Engineer: The target is an archaeal DNA recombination and repair protein Rad51-like C-terminal domain-containing protein.

Target sequence: MKDIEAIEETSISPERLLMKRGITWIEGPGYFGKEIGFLAQETTVALLSENQTVHWIDGAHRFDPSTFFEPLRYRKCGLEEGLRRLYIGRGFTLHQLHALILRVHQETLLTKASLVVVDGLLAMFLDEQIRRYEGRAILRHCLHSLQKLSKHCAVIIIDGHVKSRLHQQLKHTVKIHADRHLHGYWQTARKRVLFLRNTNKSETTLRVLPIMRNQSQLRLGSFTSTCQVVQHPLLSIDVLPTQME

Starting minibinder sequence: GELYEPNYIRFLVNKKGQLVIVQRIPGSDPNHVEVVIYTPDGELVDRYEMQLPEGATPDEVREMIDRR

Co-folded model of the target and the binder:
């Protein structure tokens, strides 16, 4: 009974943290965080279903609009109605990504966006054709621009572990510009439960269940979650027991 | 507001009620785009490339796609 960790705000979900003004850096499994991007996607869908506008900047050449279809349908939001409020920019070179990020502040003033997602920010910075001094200068310029933007809306930066000394160095720059840092990791290789830890404050750990296509499988394996998911219908995930083991 | 820019993906709806995605193809020509069309249920219908007129509005792009 008293095994529940004391949390400053026991009702706060990952989505509420991701919707807060400021820069939230989420770091997780997969190539530059590919496997944790669903958190930003669910946050985006929640906002779109509430008639809010979102900008998504693809820095890892991986944006796939079809991944939004099921989450929107689950929230009973028409695909066209929701997606018309989603503005997607894709950088295919570092300089294109740089330009997109520099312009997004002005663009969000026009669109009144509540959220900007920068997916895989660091991926293009590891291109060996980019001189390191140039890459570092561009990164600082991007992060400075995103900090200014974050005074007026939420900003999410998606990143992940890569075996690269340069990536580790660039992560330092991201870390000092971010207001919050969430580190996600799968509980097991089955990838059914994500642990999400806030590393900028007390080590609060949340359990997150991704939306699953096959809902019967989730319900058959029901587990108690230590996460306050019941207060956050945006994920619409059945609560799993915290005593899985 | 709807903003069409070379490096932005825009979601349009064609006359058949299908979701249309228009996005720039990597290269020197910012008006060379890829068009991807899905059913309202999210099934892929078509995918092709096209050249947009400089300064095309979203309505003009929709008309060009509908004519095809």
């Amino acid at each position: 009974m008293k095994d529940i960790e004391a949390i400053e705000e026991t009702s706060i979900s990952p989505e509420r943290l991701l919707m807060k003004r400021g820069i939230t850096w989420i770091e997780g499994p997969g190539y530059f965080g590919k496997e944790i991007g669903f958190l930003a996607q669910e946050t985006t869908v929640a906002l779109l279903s509430e008639n809010q506008t979102v900008h998504w900047i693809d820095g890892a050449h991986r944006f796939d609009p079809s991944t939004f279809f099921e989450p929107l349908r689950y929230r009973k939001c028409g695909l066209e109605e929701g997606l018309r409020r989603l503005y997607i920019g894709r950088g295919f070179t570092l300089h294109q990504l740089h330009a997109l990020i520099l312009r997004v502040h002005q663009e969000t003033l026009l669109t009144k966006a509540s959220l900007v997602v920068v997916d895989g920010l660091l991926a293009m910075f590891l291109d060996e054709q980019i001189r390191r001094y140039e890459g570092r200068a561009i990164l600082r310029h991007c992060l400075h621009s995103l900090q200014k933007l974050s005074k007026h809306c939420a900003v999410i930066i998606i990143d992940g572990h890569v075996k690269s000394r340069l990536h580790q160095q660039l992560k330092h720059t991201v870390k000092i510009h971010a207001d919050r840092h969430l580190h996600g990791y799968w509980q097991t290789a089955r990838k059914r439960v994500l642990f999400l830890r806030n590393t900028n404050k007390s080590e609060t750990t949340l359990r997150v269940l991704p939306i699953m296509r096959n809902q019967s499988q989730l319900r058959l394996g029901s587990f108690t979650s230590t996460c306050q998911v019941v207060q956050h219908p945006l994920l619409s995930i059945d609560v799993l027991p915290t005593q899985m083991e | 507001g709807e903003l069409y820019e070379p490096n932005y993906i825009r979601f349009l709806v064609n006359k058949k009620g299908q979701l249309v995605i228009v996005q720039r193809i990597p290269g020197s020509d910012p008006n060379h785009v890829e068009v991807v069309i899905y059913t309202p249920d999210g099934e892929l219908v078509d995918r092709y490339e096209m050249q947009l007129p400089e300064g095309a509005t979203p309505d003009e792009v929709r008309e060009m796609i509908d004519r095809r």

All the structures and binding effects we discuss are computed predictions, not experimental measurements.

The first step swaps F11W, Q23D and G42M into the binder. The starting design has no reliable placement on the target, so the old residues have no contacts to assign. Is predicted binding better, or not?

Analyst: Not. It's worse. The variant can't be placed reliably either, so contacts offer no explanation. The starting design remains the parent sequence, the one we build on.

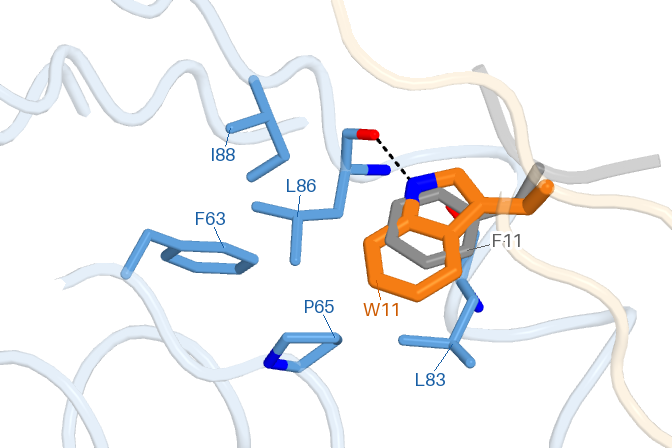
Binder swap F11W, with the old side chain gray, the new one orange, and target residues including P65, L83 and I88 blue. In every panel, a dashed line is a polar contact in that particular model; the text counts only contacts that most of the models share.

Engineer: F11L in the binder's first strand, with G42N in a loop: good idea or bad idea for binding?

Analyst: Bad idea; predicted binding drops. Leucine is a smaller hydrophobic residue and asparagine is less flexible than glycine, but without a dependable pose I can't blame either.

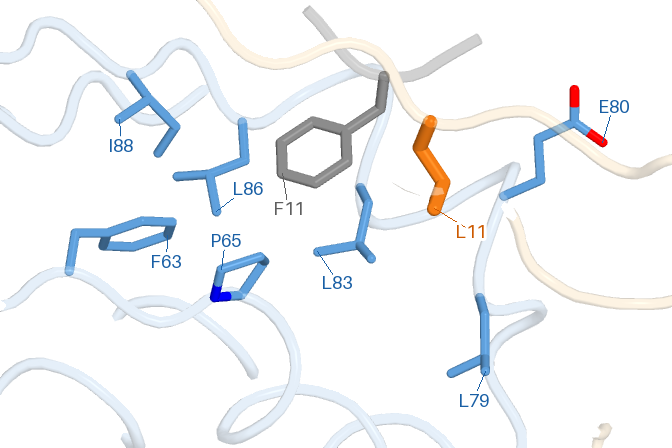
Binder swap F11L near target P65, L79, L83 and I88.

Engineer: Classify the effect of the binder loop swaps G1W, D41F and G42I on affinity: enhancing, neutral, or detrimental?

Analyst: Detrimental, as modelled. Adding hydrophobic bulk to these loops yields no settled binding mode, and the parent sequence stays.

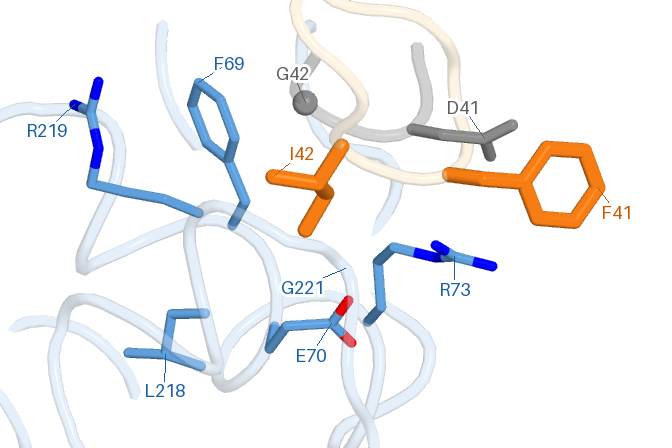
Binder swaps G42I and D41F beside target F69, E70 and R73.

Engineer: How do R10G, F11W and I21K, in the binder's first two strands, alter the way it recognises the target?

Analyst: Predicted recognition worsens. Glycine could loosen a strand, and lysine puts charge at a hydrophobic position, but with the placement still uncertain those are guesses.

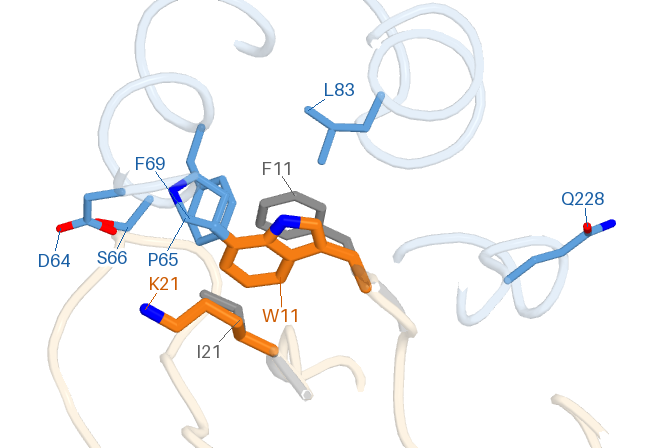
Binder swaps F11W and I21K near target P65, F69 and L83, with the old binder laid onto the new pose.

Engineer: What do E2K in a binder loop and R24Q in its second strand do to the strength of the complex?

Analyst: Nothing notable in the prediction. These charge changes leave the pose unresolved, and we keep the parent sequence.

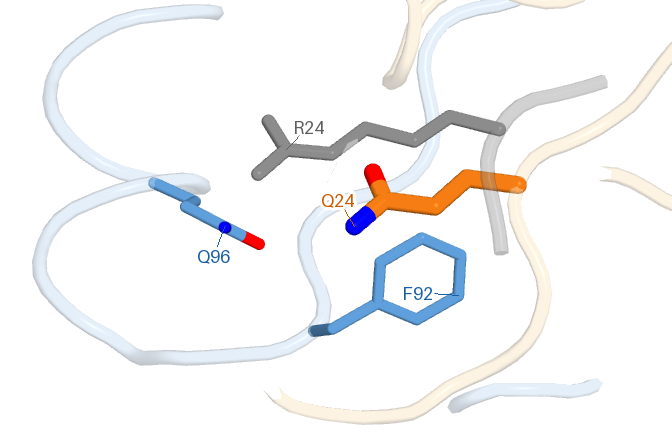
Binder swap R24Q with target F92 and Q96.

Engineer: Binder Y8 sits in a loop, also without assignable contacts. Is binding better after Y8L, or not?

Analyst: Better, yes, by prediction, and the binder now has a credible pose. Its L8 rests against L100 and R103 on a target helix. Leucine may fit that surface more easily in this particular sequence, though there is no reliable tyrosine pose to compare. Y8L joins the parent sequence.

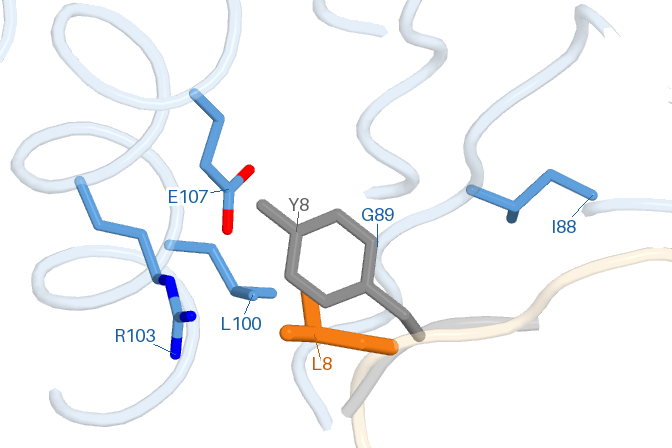
Binder swap Y8L among target I88, G89, L100, R103 and E107.

Engineer: Now L8Y with F11I. Binder L8 touches target L100 and R103, while binder F11 nestles against target P65, L83 and I88. Good idea or bad idea?

Analyst: Bad idea; computed binding drops, and the pose becomes uncertain again. Undoing the leucine may contribute, as may losing the phenyl ring, but this step doesn't separate them.

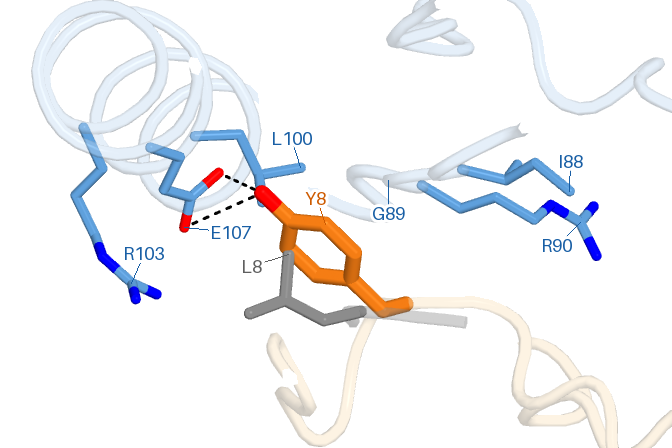
Binder swap L8Y beside target R90, L100, R103 and E107.

Engineer: Binder E5 makes a salt bridge with target R103, and binder Y38, in the third strand, leans on target F69. How would you classify E5Q with Y38T?

Analyst: Strongly detrimental to predicted affinity, with no trustworthy pose left. Glutamine lacks the charge for a salt bridge, and threonine lacks the reach of an aromatic ring. Either loss could matter.

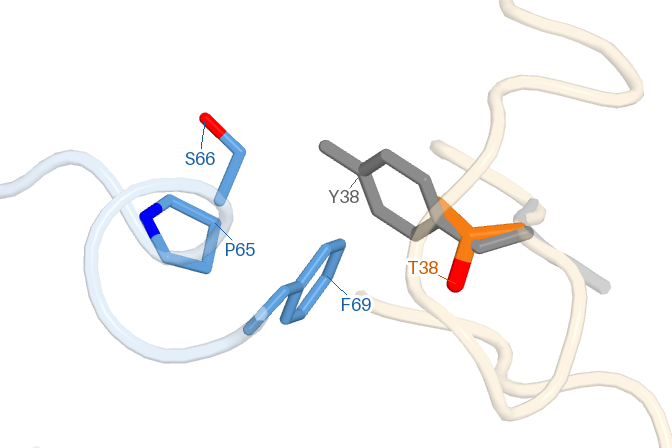
Binder swap Y38T near target P65, S66 and F69, with the variant laid onto the parent's pose.

Engineer: Binder R10 hydrogen-bonds to the backbone of target R84 and lies against target Y87. How does recognition change with R10E, plus E5G at the salt bridge and F11L at the hydrophobic patch?

Analyst: Modelled recognition worsens sharply, and the binder has no clear placement. A reversed charge, a missing carboxylate and a smaller hydrophobic side chain arrive together, so none can be singled out.

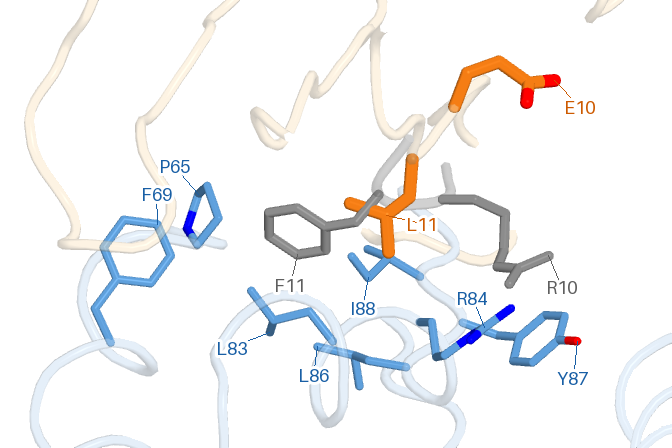
Binder swaps F11L and R10E near target L83, R84, Y87 and I88, with the variant laid onto the parent's pose.

Engineer: Take F11I alone, replacing the binder ring that meets target P65, L83 and I88. What does that do to the strength of the complex?

Analyst: Weakens it, in the prediction. The pose survives, but binder I11 reaches only target L83. The shorter, branched side chain probably covers less of the patch in this parent sequence, which keeps F11.

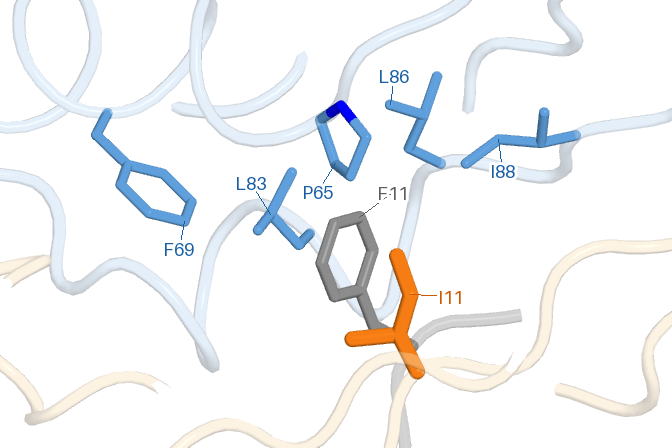
Binder swap F11I facing target P65, F69, L83 and I88.

Engineer: Is binding better after R10V alone, replacing the binder arginine that contacts target R84 and Y87?

Analyst: No, it's predicted to be far worse, without a dependable pose. Valine suits a strand, but its side chain can't donate a hydrogen bond or reach as far. This parent sequence seems to rely on arginine's length or polarity.

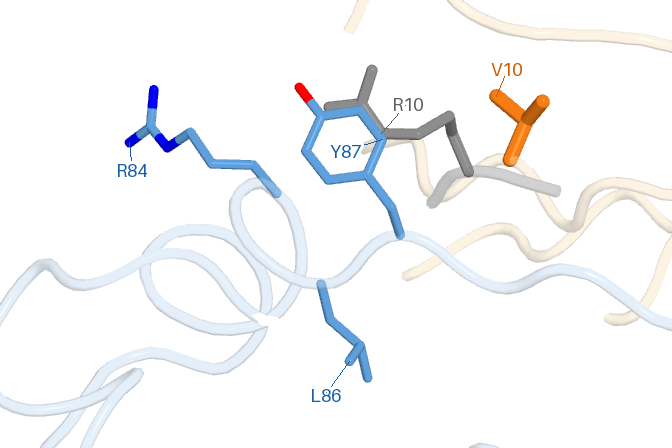
Binder swap R10V with target R84, L86 and Y87.

Engineer: F11M, again at the binder position facing target P65, L83 and I88: good idea or bad idea?

Analyst: Bad idea; expected binding drops steeply, and no convincing pose remains. Methionine is hydrophobic but flexible, so it may brace this patch less well than phenylalanine or isoleucine.

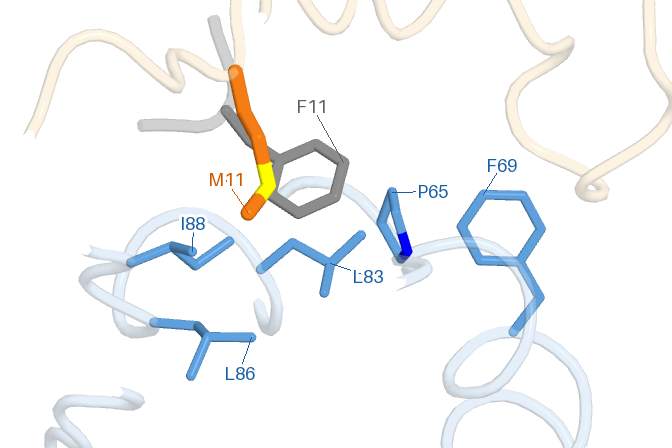
Binder swap F11M near target P65, F69, L83 and I88.

Engineer: Classify R10V, I21Y and Q23S together. Binder R10 contacts target R84 and Y87, binder I21 touches target P65, and binder Q23 hydrogen-bonds to target R90.

Analyst: Strongly detrimental to computed affinity, with the placement unresolved. Tyrosine might crowd the proline and serine might fall short of the arginine. But R10V alone also causes a large predicted loss, so the other swaps can't be judged.

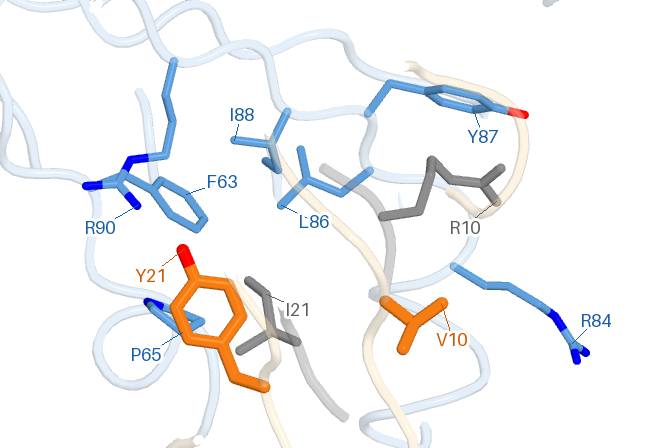
Binder swaps I21Y and R10V among target P65, R84, Y87 and R90.

Engineer: Binder I9, in a loop, shares a backbone hydrogen bond with target I88 and sits against target I88 and R90. Binder Q51, in the fourth strand, has no persistent target contact. How do I9V and Q51L alter recognition?

Analyst: Predicted recognition improves, and both swaps enter the parent sequence. Binder V9 keeps the same contacts, L51 makes no lasting ones, and L8 loses its packing against target L100. The contacts don't explain the gain, and neither swap can take sole credit.

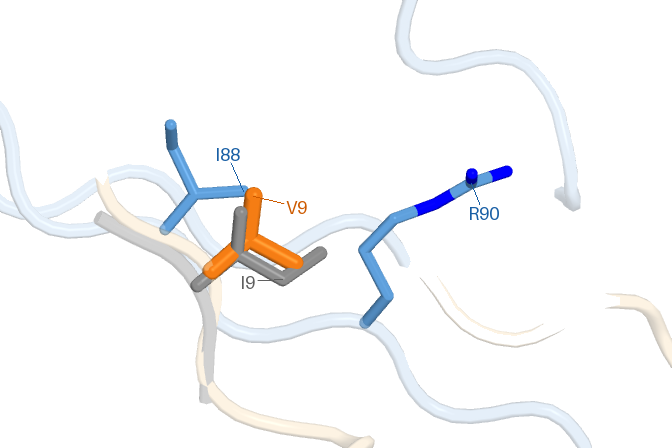
Binder swap I9V beside target I88 and R90.

Engineer: Next come L8Y, F11I and P58I. Binder L8 now only grazes target I88, G89, L100, R103 and E107. Binder F11 meets target P65, F69, L83 and I88, and P58, in the binder's helix, has no consistent target contact. What happens to the strength of the complex?

Analyst: It's predicted to strengthen, and all three swaps are carried forward. Binder Y8 lies against target G89, L100, R103 and E107, hydrogen-bonding to R103 and E107. Binder I11 touches target L83 and I88. Elsewhere, binder N7 gains packing with target Q96 and L100, binder L19 trades target L79 for F69, and binder R10 lets go of target R84 and Y87.

Tyrosine's ring and hydroxyl plausibly suit a site that is partly hydrophobic and partly charged. Yet L8Y with F11I fares worse when V9, L51 and I58 are absent from the binder, so the surrounding sequence appears to decide. Removing a proline might steady the helix and shift the fit, but no variant isolates that.

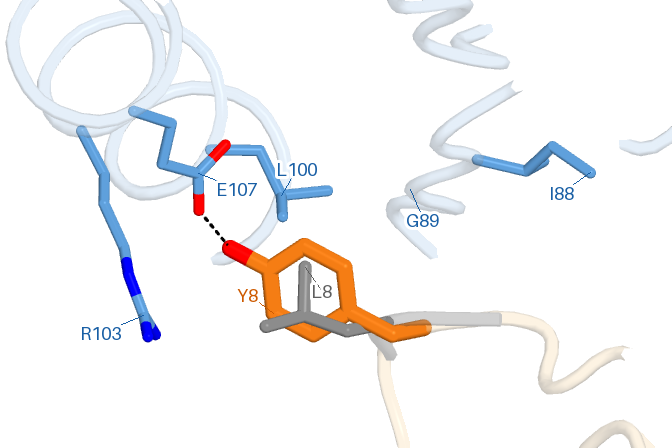
Binder swap L8Y among target G89, L100, R103 and E107.

Engineer: Binder N7 hydrogen-bonds to target Q96 and the R90 backbone, and touches target Q96 and L100. Binder P26 rests on target F92, and binder G42 just brushes target F69, R73 and L79. Is binding better after the loop swaps N7W, P26M and G42D, or not?

Analyst: Not. It's much worse as modelled, with no reliable pose. Tryptophan probably can't reproduce asparagine's compact hydrogen bonding, and replacing proline or glycine could reshape the loops. Their effects can't be separated.

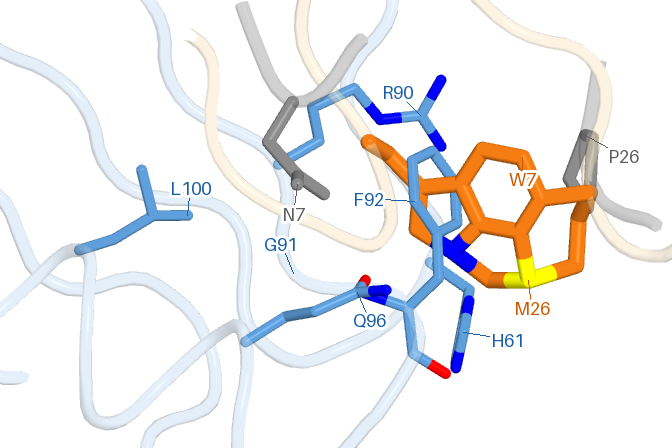
Binder swaps N7W and P26M near target R90, F92, Q96 and L100, with the variant laid onto the parent's pose.

Engineer: Binder D41, in a loop, hydrogen-bonds through its backbone to target R73. D41F: good idea or bad idea?

Analyst: Neither, really. Predicted binding holds about steady. Binder F41 keeps that bond, which probably tolerates the swap because it uses the backbone. The parent sequence retains D41.

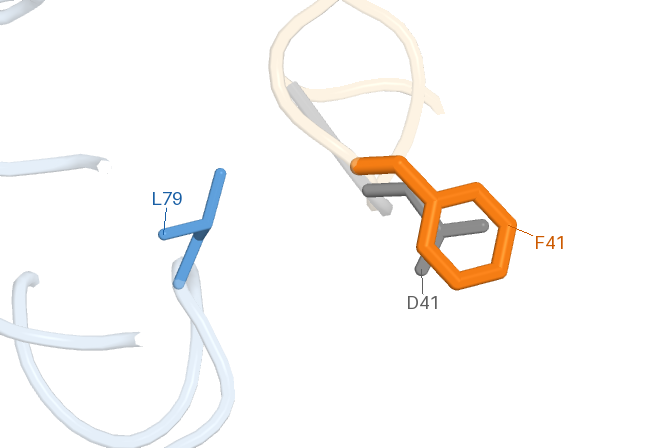
Binder swap D41F with target L79.

Engineer: Which design ranks best overall?

Analyst: The one that differs from the start by I9V, F11I, Q51L and P58I, with tyrosine back at binder position 8. Its predicted binding is far better than the start's, and its interface is modelled with confidence.

Final sequence: GELYEPNYVRILVNKKGQLVIVQRIPGSDPNHVEVVIYTPDGELVDRYEMLLPEGATIDEVREMIDRR

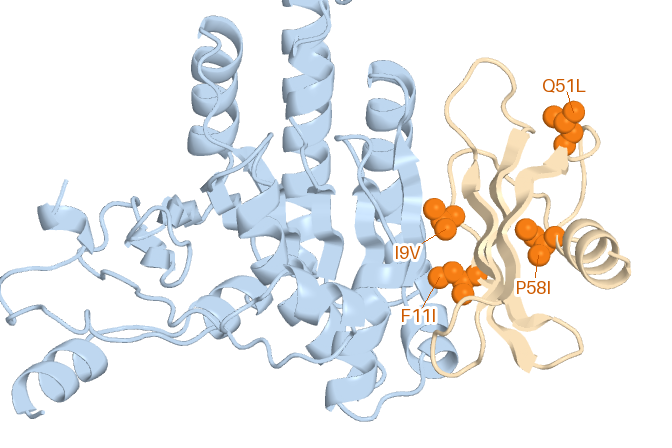
The whole final complex, with the target pale blue, the binder pale orange, and side chains that differ from the start as orange spheres.

Engineer: So what does this target want from a binder?

Analyst: The predictions favor a loop that pairs with the target's strand, through backbone bonds from binder N7 to target R90 and binder V9 to target I88. That loop presents a small amide at 7 and a compact branched residue at 9. It also meets the neighbouring helix, with acidic E5 opposite target R103 and Y8 bonding to target R103 and E107. Tyrosine's advantage depends on context, since leucine does better in the starting sequence.

Hydrophobic side chains carry much of the rest: binder I11 on target L83 and I88, binder I21 on target P65, binder L19 and Y38 on target F69, and binder P26 on target F92. Binder Q23 adds a hydrogen bond to target R90. Most of these roles are inferred from the modelled contacts and have no single swap to confirm them.

The predictions argue against methionine at binder position 11, and against valine at 10 while that arginine is engaged. They also disfavor the combinations that remove the charge at binder position 5 or add bulk at 7, and a phenyl ring at 41 brings no gain. Above all, they favor judging swaps in context, because F11I lowers expected binding alone yet belongs to the best design.